Mutations at the interface of a nanobody with shikimate kinase

The surface that this nanobody covers on shikimate kinase from Pseudomonadota is made of helices and their neighbouring loops, where nonpolar side chains lie among acidic and basic ones. The starting design meets it with all three complementarity-determining regions (CDRs) and part of its framework. All structures are predicted rather than measured, and each outcome comes from comparing modelled interfaces.

Target sequence: MKSKENLIFLGMMGSGKSSIGSLVAKKLQLNFIDIDNEIETELGLSIKKIFETKGENYFRKFEEKITLKKLKSKPVVISLGGGAFTNRNIRKEVIKNHLSFWLNWSDKILVNRIKNSKKRPLVSNASENEIIDLIKKRSNIYSKALYKIECDSLTKKEIVKKILNIYEAH

Starting nanobody: QVQLQESGGGLVEAGGSLRLSCLGSGLDTGFLLMGWFRQAPGKEREFVASITKSGRSTNYADSVKGRFTISRDNAKNTVYLQMSSLKPEDTAVYYCAGLDLNWVEVWGQGTQVTVSS

Here is the predicted structure of the unmutated complex.
């Protein structure tokens, strides 16, 4: 088996990037890393608490450091935090040296998933139009991923199979 | 640090009006979504209103529709809640909330609104 590139999953909250990423990792017998969990483990604080006590600039610098470190751990499957792909250094490394997958869903599906989540009371109480506006702001940056997976008509197993077929072609 | 600070609370007679302000700091790009919640004594925190960064999309709880108006001034990184036709049932601590670029929700400390009969 040749040395394999890391598989990097990105997308909106509710896109299933951690769920799909962990299933792909299991099928490939690779470790799965959720960057947000790694940040919380390393700092001993929730991401919310990190923003409150240390600020966004500190979080972004730390996110960059740990993400770039984990990208050196080949081969691994990584789920990026929702804002990580806005970082130019992370984005350049991922696009150049790794297999990146944007898990894309229609606005309607993402809205339903976001509204049914209890993690973010402000977002879950937002109107459909407010949530669609939020989704559009992220889609431009996610579209820079190497592969776009159109998920709407696919089951989890079909999404995983599509990703594995792409991976095996490299 | 990313912070939200409410102001403008106080005591007002029923039928009166009050305007709450919430100033955001610590984010170069501001908040993607801002809103107001409230918590009356002995009750759970409840949604009041929200507004997107563009200001084109808003949402309101049914209990405040037609009486409260949310607006924002992006140059000042401030969201407002204009409250009119106030009722004793509107008595609560009002909390400002904002959604940053990483979809982390930031909450203010709250400002007391008391509506006397």
């Amino acid at each position: 088996m040749k040395s394999k590139e890391n598989l990097i999953f990105l997308g909106m909250m509710g896109s299933g990037k951690s769920s799909i990423g962990s299933l792909v990792a299991k099928k490939l017998q690779l470790n799965f890393i959720d960057i947000d969990n790694e940040i919380e483990t390393e700092l001993g604080l929730s991401i919310k608490k990190i923003f409150e006590t240390k600020g966004e600039n500190y979080f972004r610098k730390f996110e960059e450091k740990i993400t770039l470190k984990k990208l050196k751990s080949k081969p691994v499957v990584i789920s990026l935090g929702g804002g990580a792909f806005t970082n130019r250094n992370i984005r350049k490394e991922v696009i150049k040296n790794h297999l990146s997958f944007w898990l894309n869903w229609s606005d309607k599906i993402l809205v339903n998933r976001i509204k049914n989540s209890k993690k973010r009371p402000l977002v879950s109480n937002a109107s459909e139009n407010e949530i669609i506006d939020l989704i559009k702001k992220r889609s431009n940056i996610y579209s820079k991923a190497l592969y776009k997976i159109e998920c709407d008509s696919l089951t989890k197993k079909e999404i995983v199979k599509k990703i594995l077929n792409i991976y095996e072609a490299h | 640090q990313v912070q939200l600070q409410e102001s403008g609370g106080g005591l007002v007679e029923a039928g009166g009006s009050l305007r709450l302000s919430c100033l955001g700091s610590g984010l170069d790009t501001g908040f993607l979504l801002m809103g107001w919640f409230r918590q009356a004594p002995g009750k759970e925190r409840e949604f009041v209103a929200s507004i997107t960064k563009s200001g084109r999309s808003t949402n309101y709880a049914d209990s405040v529709k037609g009486r409260f108006t949310i607006s924002r001034d992006n140059a000042k990184n401030t969201v407002y809640l204009q409250m009119s036709s106030l009722k004793p049932e509107d008595t609560a601590v009002y909390y400002c909330a904002g959604l940053d670029l990483n979809w982390v929700e930031v909450w203010g400390q709250g400002t007391q609104v008391t509506v006397s009969s």

Numbering is sequential along each chain, not by an antibody scheme. Each trial mutates the nanobody and is compared with the reference, the best design so far.

Trial 1 combines S57Y in CDR2 with L101D in CDR3, and the variant is expected to be a stronger binder. Where serine touches only target E130, tyrosine also covers N129 and D133. Position 101 keeps its backbone hydrogen bond to target R138, although its new negative charge lies near target E56. The ring's broader contact may outweigh that repulsion, but neither mutation is tested alone. Both are carried forward.

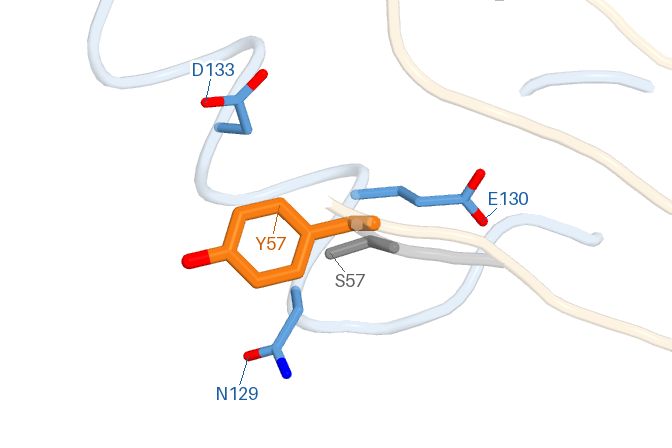
S57Y beside target N129, E130 and D133, with the old side chain gray, the new one orange and target residues blue. The close-ups each come from a single predicted structure, whose polar contacts are dashed; the discussion ignores those that don't recur across predictions.

Trial 2, N59K in CDR2 with D101H, makes binding less likely, by the model. Lysine preserves the hydrogen bond to the backbone of target N125 and touches more of that segment, but brings a positive charge close to target K115. Histidine removes the like-charge pairing with target E56 and retains the bond to R138. Repulsion at position 59 is a plausible cost, and the reference stands.

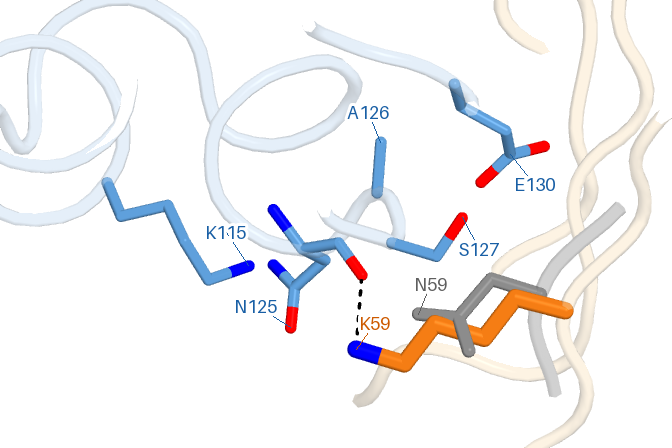
N59K near target K115, N125, A126 and S127.

In trial 3, S50N and T52F in CDR2 join A97P in CDR3, and a much weaker binder is expected. Position 50 trades its hydrogen bond to target E130 for bonds to the backbone of L122 and N125, while nanobody I51 loses its own backbone bond to E130. Phenylalanine reaches target A126 and L134, and proline rests on L122 as alanine does. Disrupted bonding around E130 may explain the drop. None is kept.

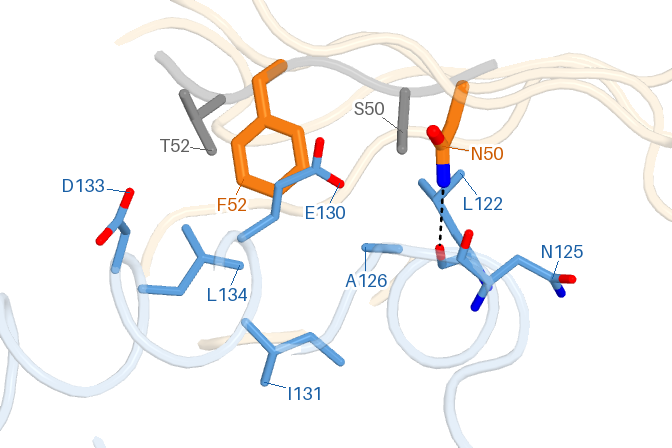
T52F and S50N among target L122, N125, A126, E130 and L134.

With T52N and the CDR3 mutation W103K, trial 4 is far less likely to bind, by the model. In the reference, T52 touches target E130 and D133, and W103 lies against the nonpolar target residues M12, M13, I114, V123 and L134. Lysine may suit those surroundings poorly, but the variant cannot be placed reliably, so its contacts are unknown. It is discarded.

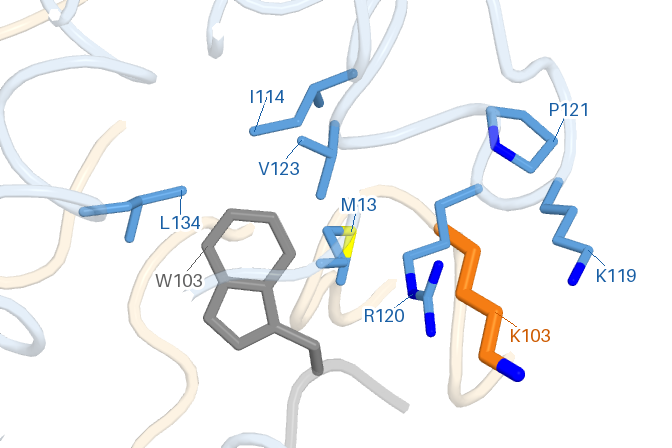
W103K laid onto the reference pose, near target M13, I114, R120, V123 and L134.

Trial 5 introduces G98W and E105W in CDR3 and is expected to give a far weaker binder. No dependable complex emerges. In the reference, which is retained, E105 lies along target R120 to L122 and hydrogen bonds to the backbone of L122 and V123, while G98 only grazes L122. Tryptophan cannot accept hydrogen bonds as a carboxylate does, and two large rings may also crowd this segment.

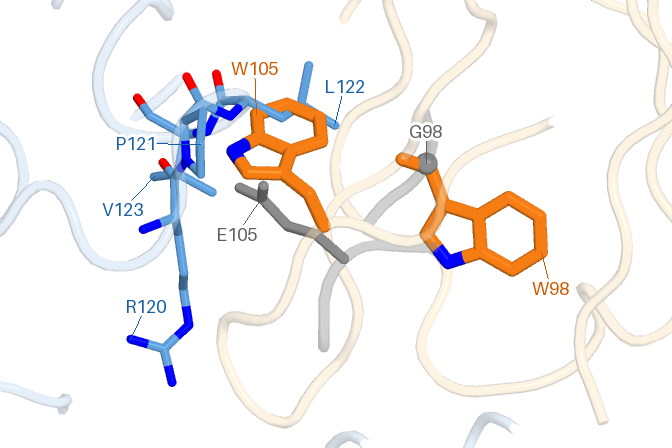
E105W and G98W laid onto the reference pose, beside target R120 to V123.

Trial 6 brings together T52V and, in CDR3, L99I and D100K; by the model, binding becomes much less likely. The original L99 touches target V123 and L134, and D100 touches target F51. Because the variant's position is uncertain, the lost hydroxyl, altered branching and reversed charge cannot be weighed against one another. All three mutations are dropped.

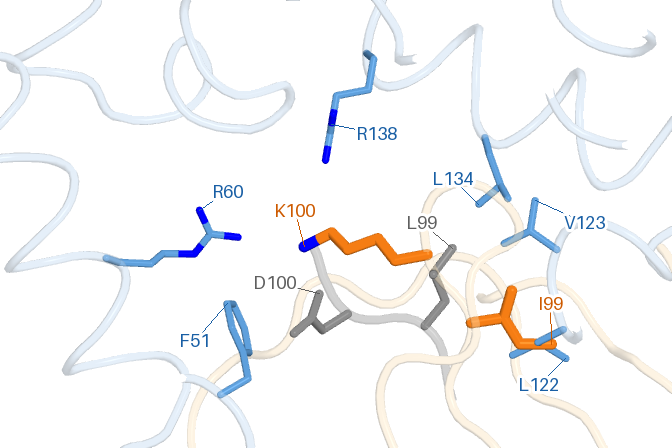
L99I and D100K laid onto the reference pose, with target F51, R60, V123, L134 and R138.

G35L in CDR1 and Y57R make up trial 7, which is expected to be a much weaker binder. Leucine adds bulk where glycine just brushes target L122, and arginine replaces the ring covering target N129, E130 and D133. Either could be responsible, since the model settles on no convincing arrangement. The reference is unchanged.

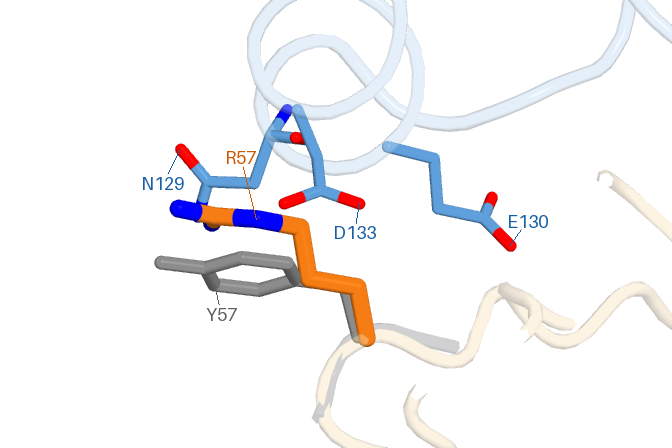
Y57R laid onto the reference pose, next to target N129, E130 and D133.

Trial 8 pairs L33Y in CDR1 with E105D, leaving the nanobody far less likely to bind, by the model. L33 normally sits against target L122, V123 and E130. Tyrosine may be too large there, and aspartate too short to reach the target backbone, but there is no trustworthy structure to check either idea. Neither is kept.

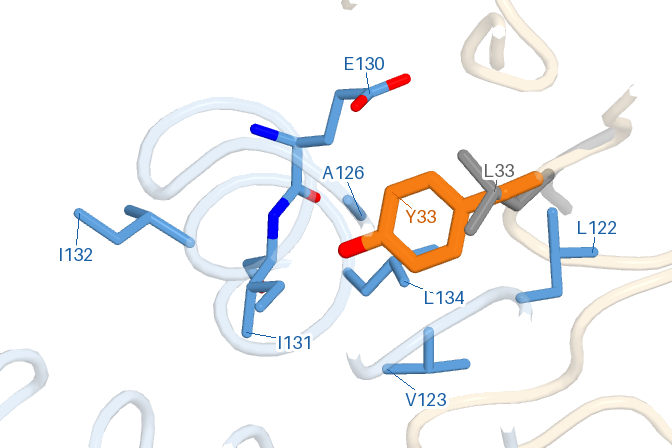
L33Y laid onto the reference pose, among target L122, V123, E130 and L134.

From L99T and N102K in CDR3, trial 9, a weaker binder is expected. Threonine touches target L122 and V123 but no longer L134, and nanobody W103 loses target I114. Lysine forms a salt bridge with target E63 while approaching the like charge of R60, which itself pairs with nanobody D101. The new bridges apparently do not offset the repulsion and lost nonpolar contact, and the reference stays.

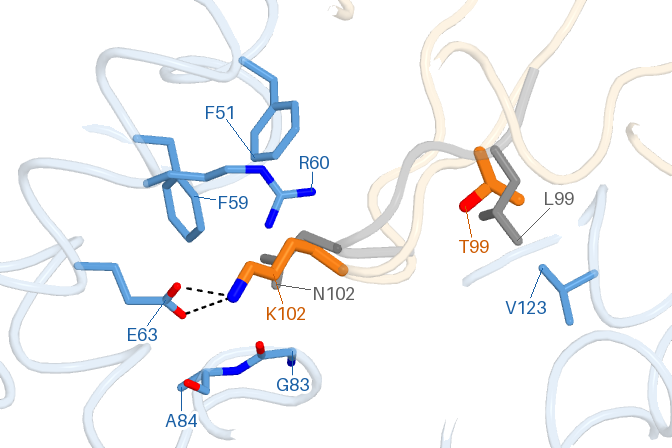
N102K and L99T with target F51, F59, R60, E63 and V123.

Trial 10 tests D100T with W103D, and the variant is more likely to bind, by the model. Threonine keeps the contact with target F51. Aspartate gives up most of the tryptophan's nonpolar contacts, but holds target M13 and the backbone bond to R120, and adds a salt bridge to R138. Elsewhere, nanobody V2 and T29 gain hydrogen bonds to target F51 and E56, respectively. Complementary charge seems able to replace bulk at position 103, at least in this pair. The variant becomes the reference.

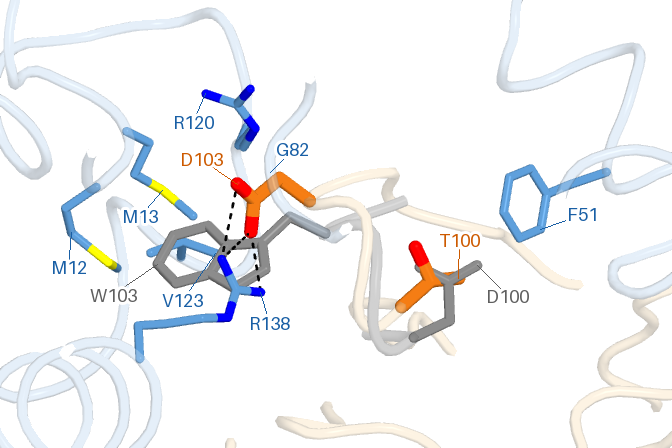
W103D and D100T with target M13, F51, R120 and R138.

Trial 11 adds L32E in CDR1, D101E and N102Y, and is expected to yield a stronger binder. Position 32 still touches target L134, while position 101 leaves target R138 to hydrogen bond with T86. Tyrosine stays against target F51 and F59, exchanging the asparagine's bonds to R60 and G83 for one to E56. A ring with a polar tip plausibly suits this aromatic patch and its acidic edge, though its share of the gain is unresolved. All three are carried forward.

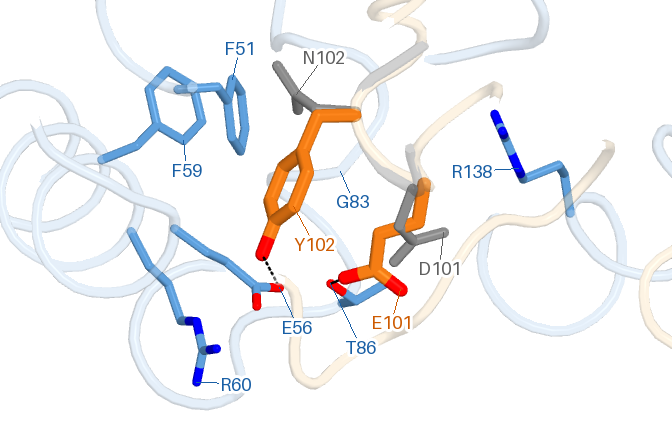
N102Y and D101E with target F51, E56, F59, T86 and R138.

In trial 12, L33F with S54P and Y57N in CDR2 lowers the modelled likelihood of binding. Phenylalanine extends the leucine's contacts to target A126 and L134, and position 54 makes no lasting contact in either form. Asparagine hydrogen bonds to target D133 but covers less surface than tyrosine. That loss may matter, although the contacts do not settle the cause. The reference holds.

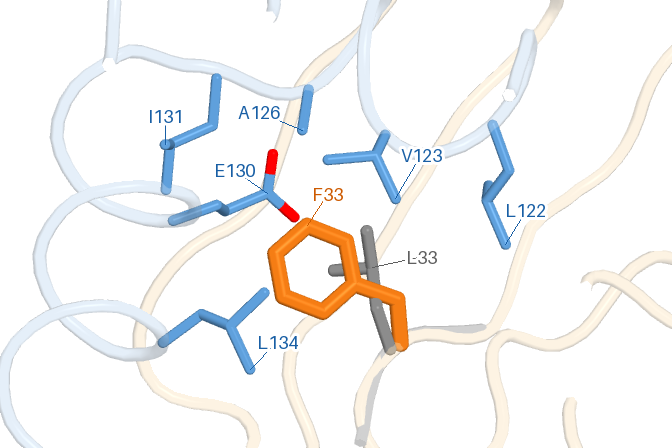
L33F among target L122, V123, A126, E130 and L134.

Trial 13, comprising L33I, G35L and D103E, is expected to be a far weaker binder. Isoleucine loses target L122 and V123, while the new leucine at 35 meets L122. Glutamate keeps the salt bridge to target R138, but the backbone bond to R120 gives way to a bond with M13. Nanobody F37, Y57 and N59 also lose contacts, suggesting that the interface shifts. The variant is set aside.

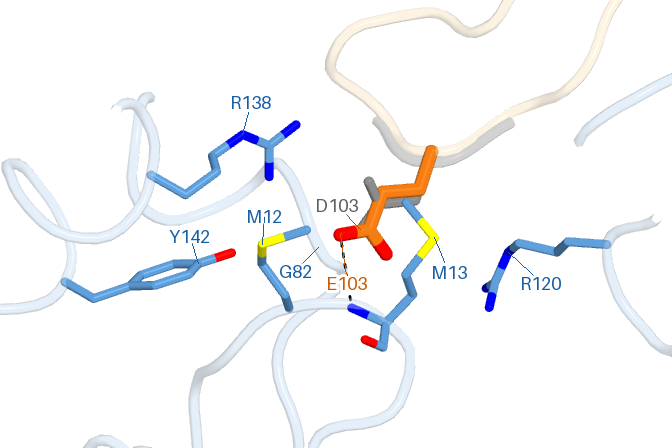
D103E near target M13, G82, R120 and R138.

T58E in CDR2, L99W and Y102R, in trial 14, make binding much less likely, by the model. Position 58 remains peripheral, and tryptophan turns glancing contacts with target M13, V123 and L134 into closer ones. Arginine gives up the bond to target E56 and pairs with E63, but sits near R60, as lysine does in trial 9. Nanobody D103 also loses its backbone bond to target R120. Repulsion and crowding may both contribute, and nothing is retained.

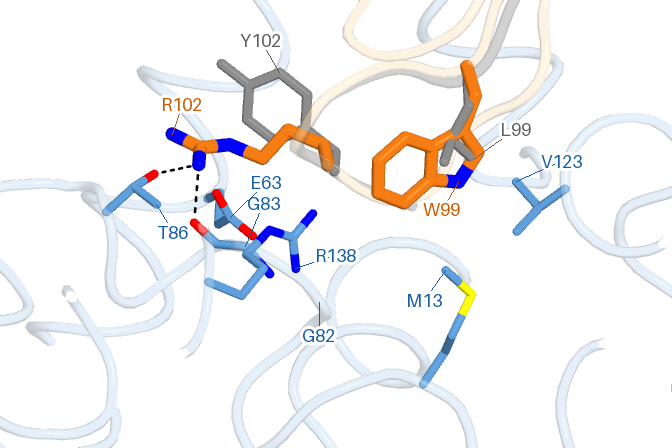
Y102R and L99W with target M13, E63, G83, T86 and V123.

Trial 15 applies S54G, E101D and D103F, and the expectation is a weaker binder. Position 54 stays out of steady contact. Aspartate at 101 trades target T86 for a salt bridge to R60 and a backbone bond to R138, but lies near acidic E56. Phenylalanine restores nonpolar contact with target M12 and V123 at the price of the salt bridge to R138, which may be worth more. These mutations are not adopted.

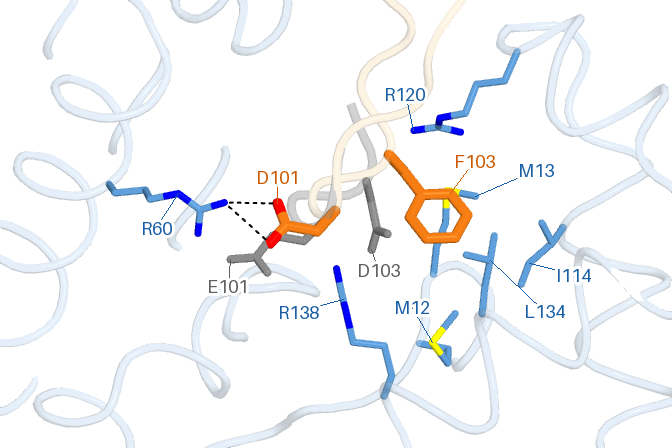
D103F and E101D with target M12, M13, R60, R120 and R138.

The best design is that of trial 11. It carries L32E, S57Y, D100T, L101E, N102Y and W103D, has a confidently predicted interface, and is expected to be a much stronger binder than the start.

Final nanobody: QVQLQESGGGLVEAGGSLRLSCLGSGLDTGFELMGWFRQAPGKEREFVASITKSGRYTNYADSVKGRFTISRDNAKNTVYLQMSSLKPEDTAVYYCAGLTEYDVEVWGQGTQVTVSS

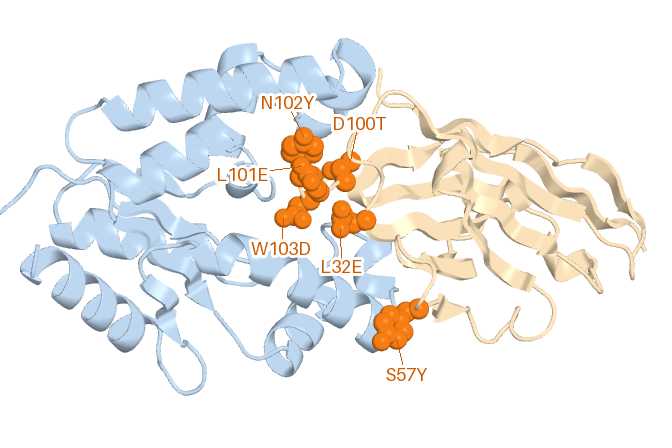
The final complex, with the target pale blue, the nanobody pale orange and side chains that differ from the start as orange spheres.

Since every trial changes several residues, the preferences at single positions are inferences. The predictions favor a nanobody that holds target P121 to V123 with nonpolar L33, F37, A97 and W107, and with a glutamate at 105 that reaches the backbone. They favor hydrogen bonds from S50 and the I51 backbone to target E130, with tyrosine at 57 alongside. In CDR3, they favor aspartate at 103 facing target R138, tyrosine at 102 against target F51, F59 and E56, and glutamate at 101 bonding to target T86. They disfavor variants with positive charge at nanobody positions 59, 102 or 103, added bulk at G35 or G98, or replacements of L33, T52, L99 or E105, even where these bring new contacts.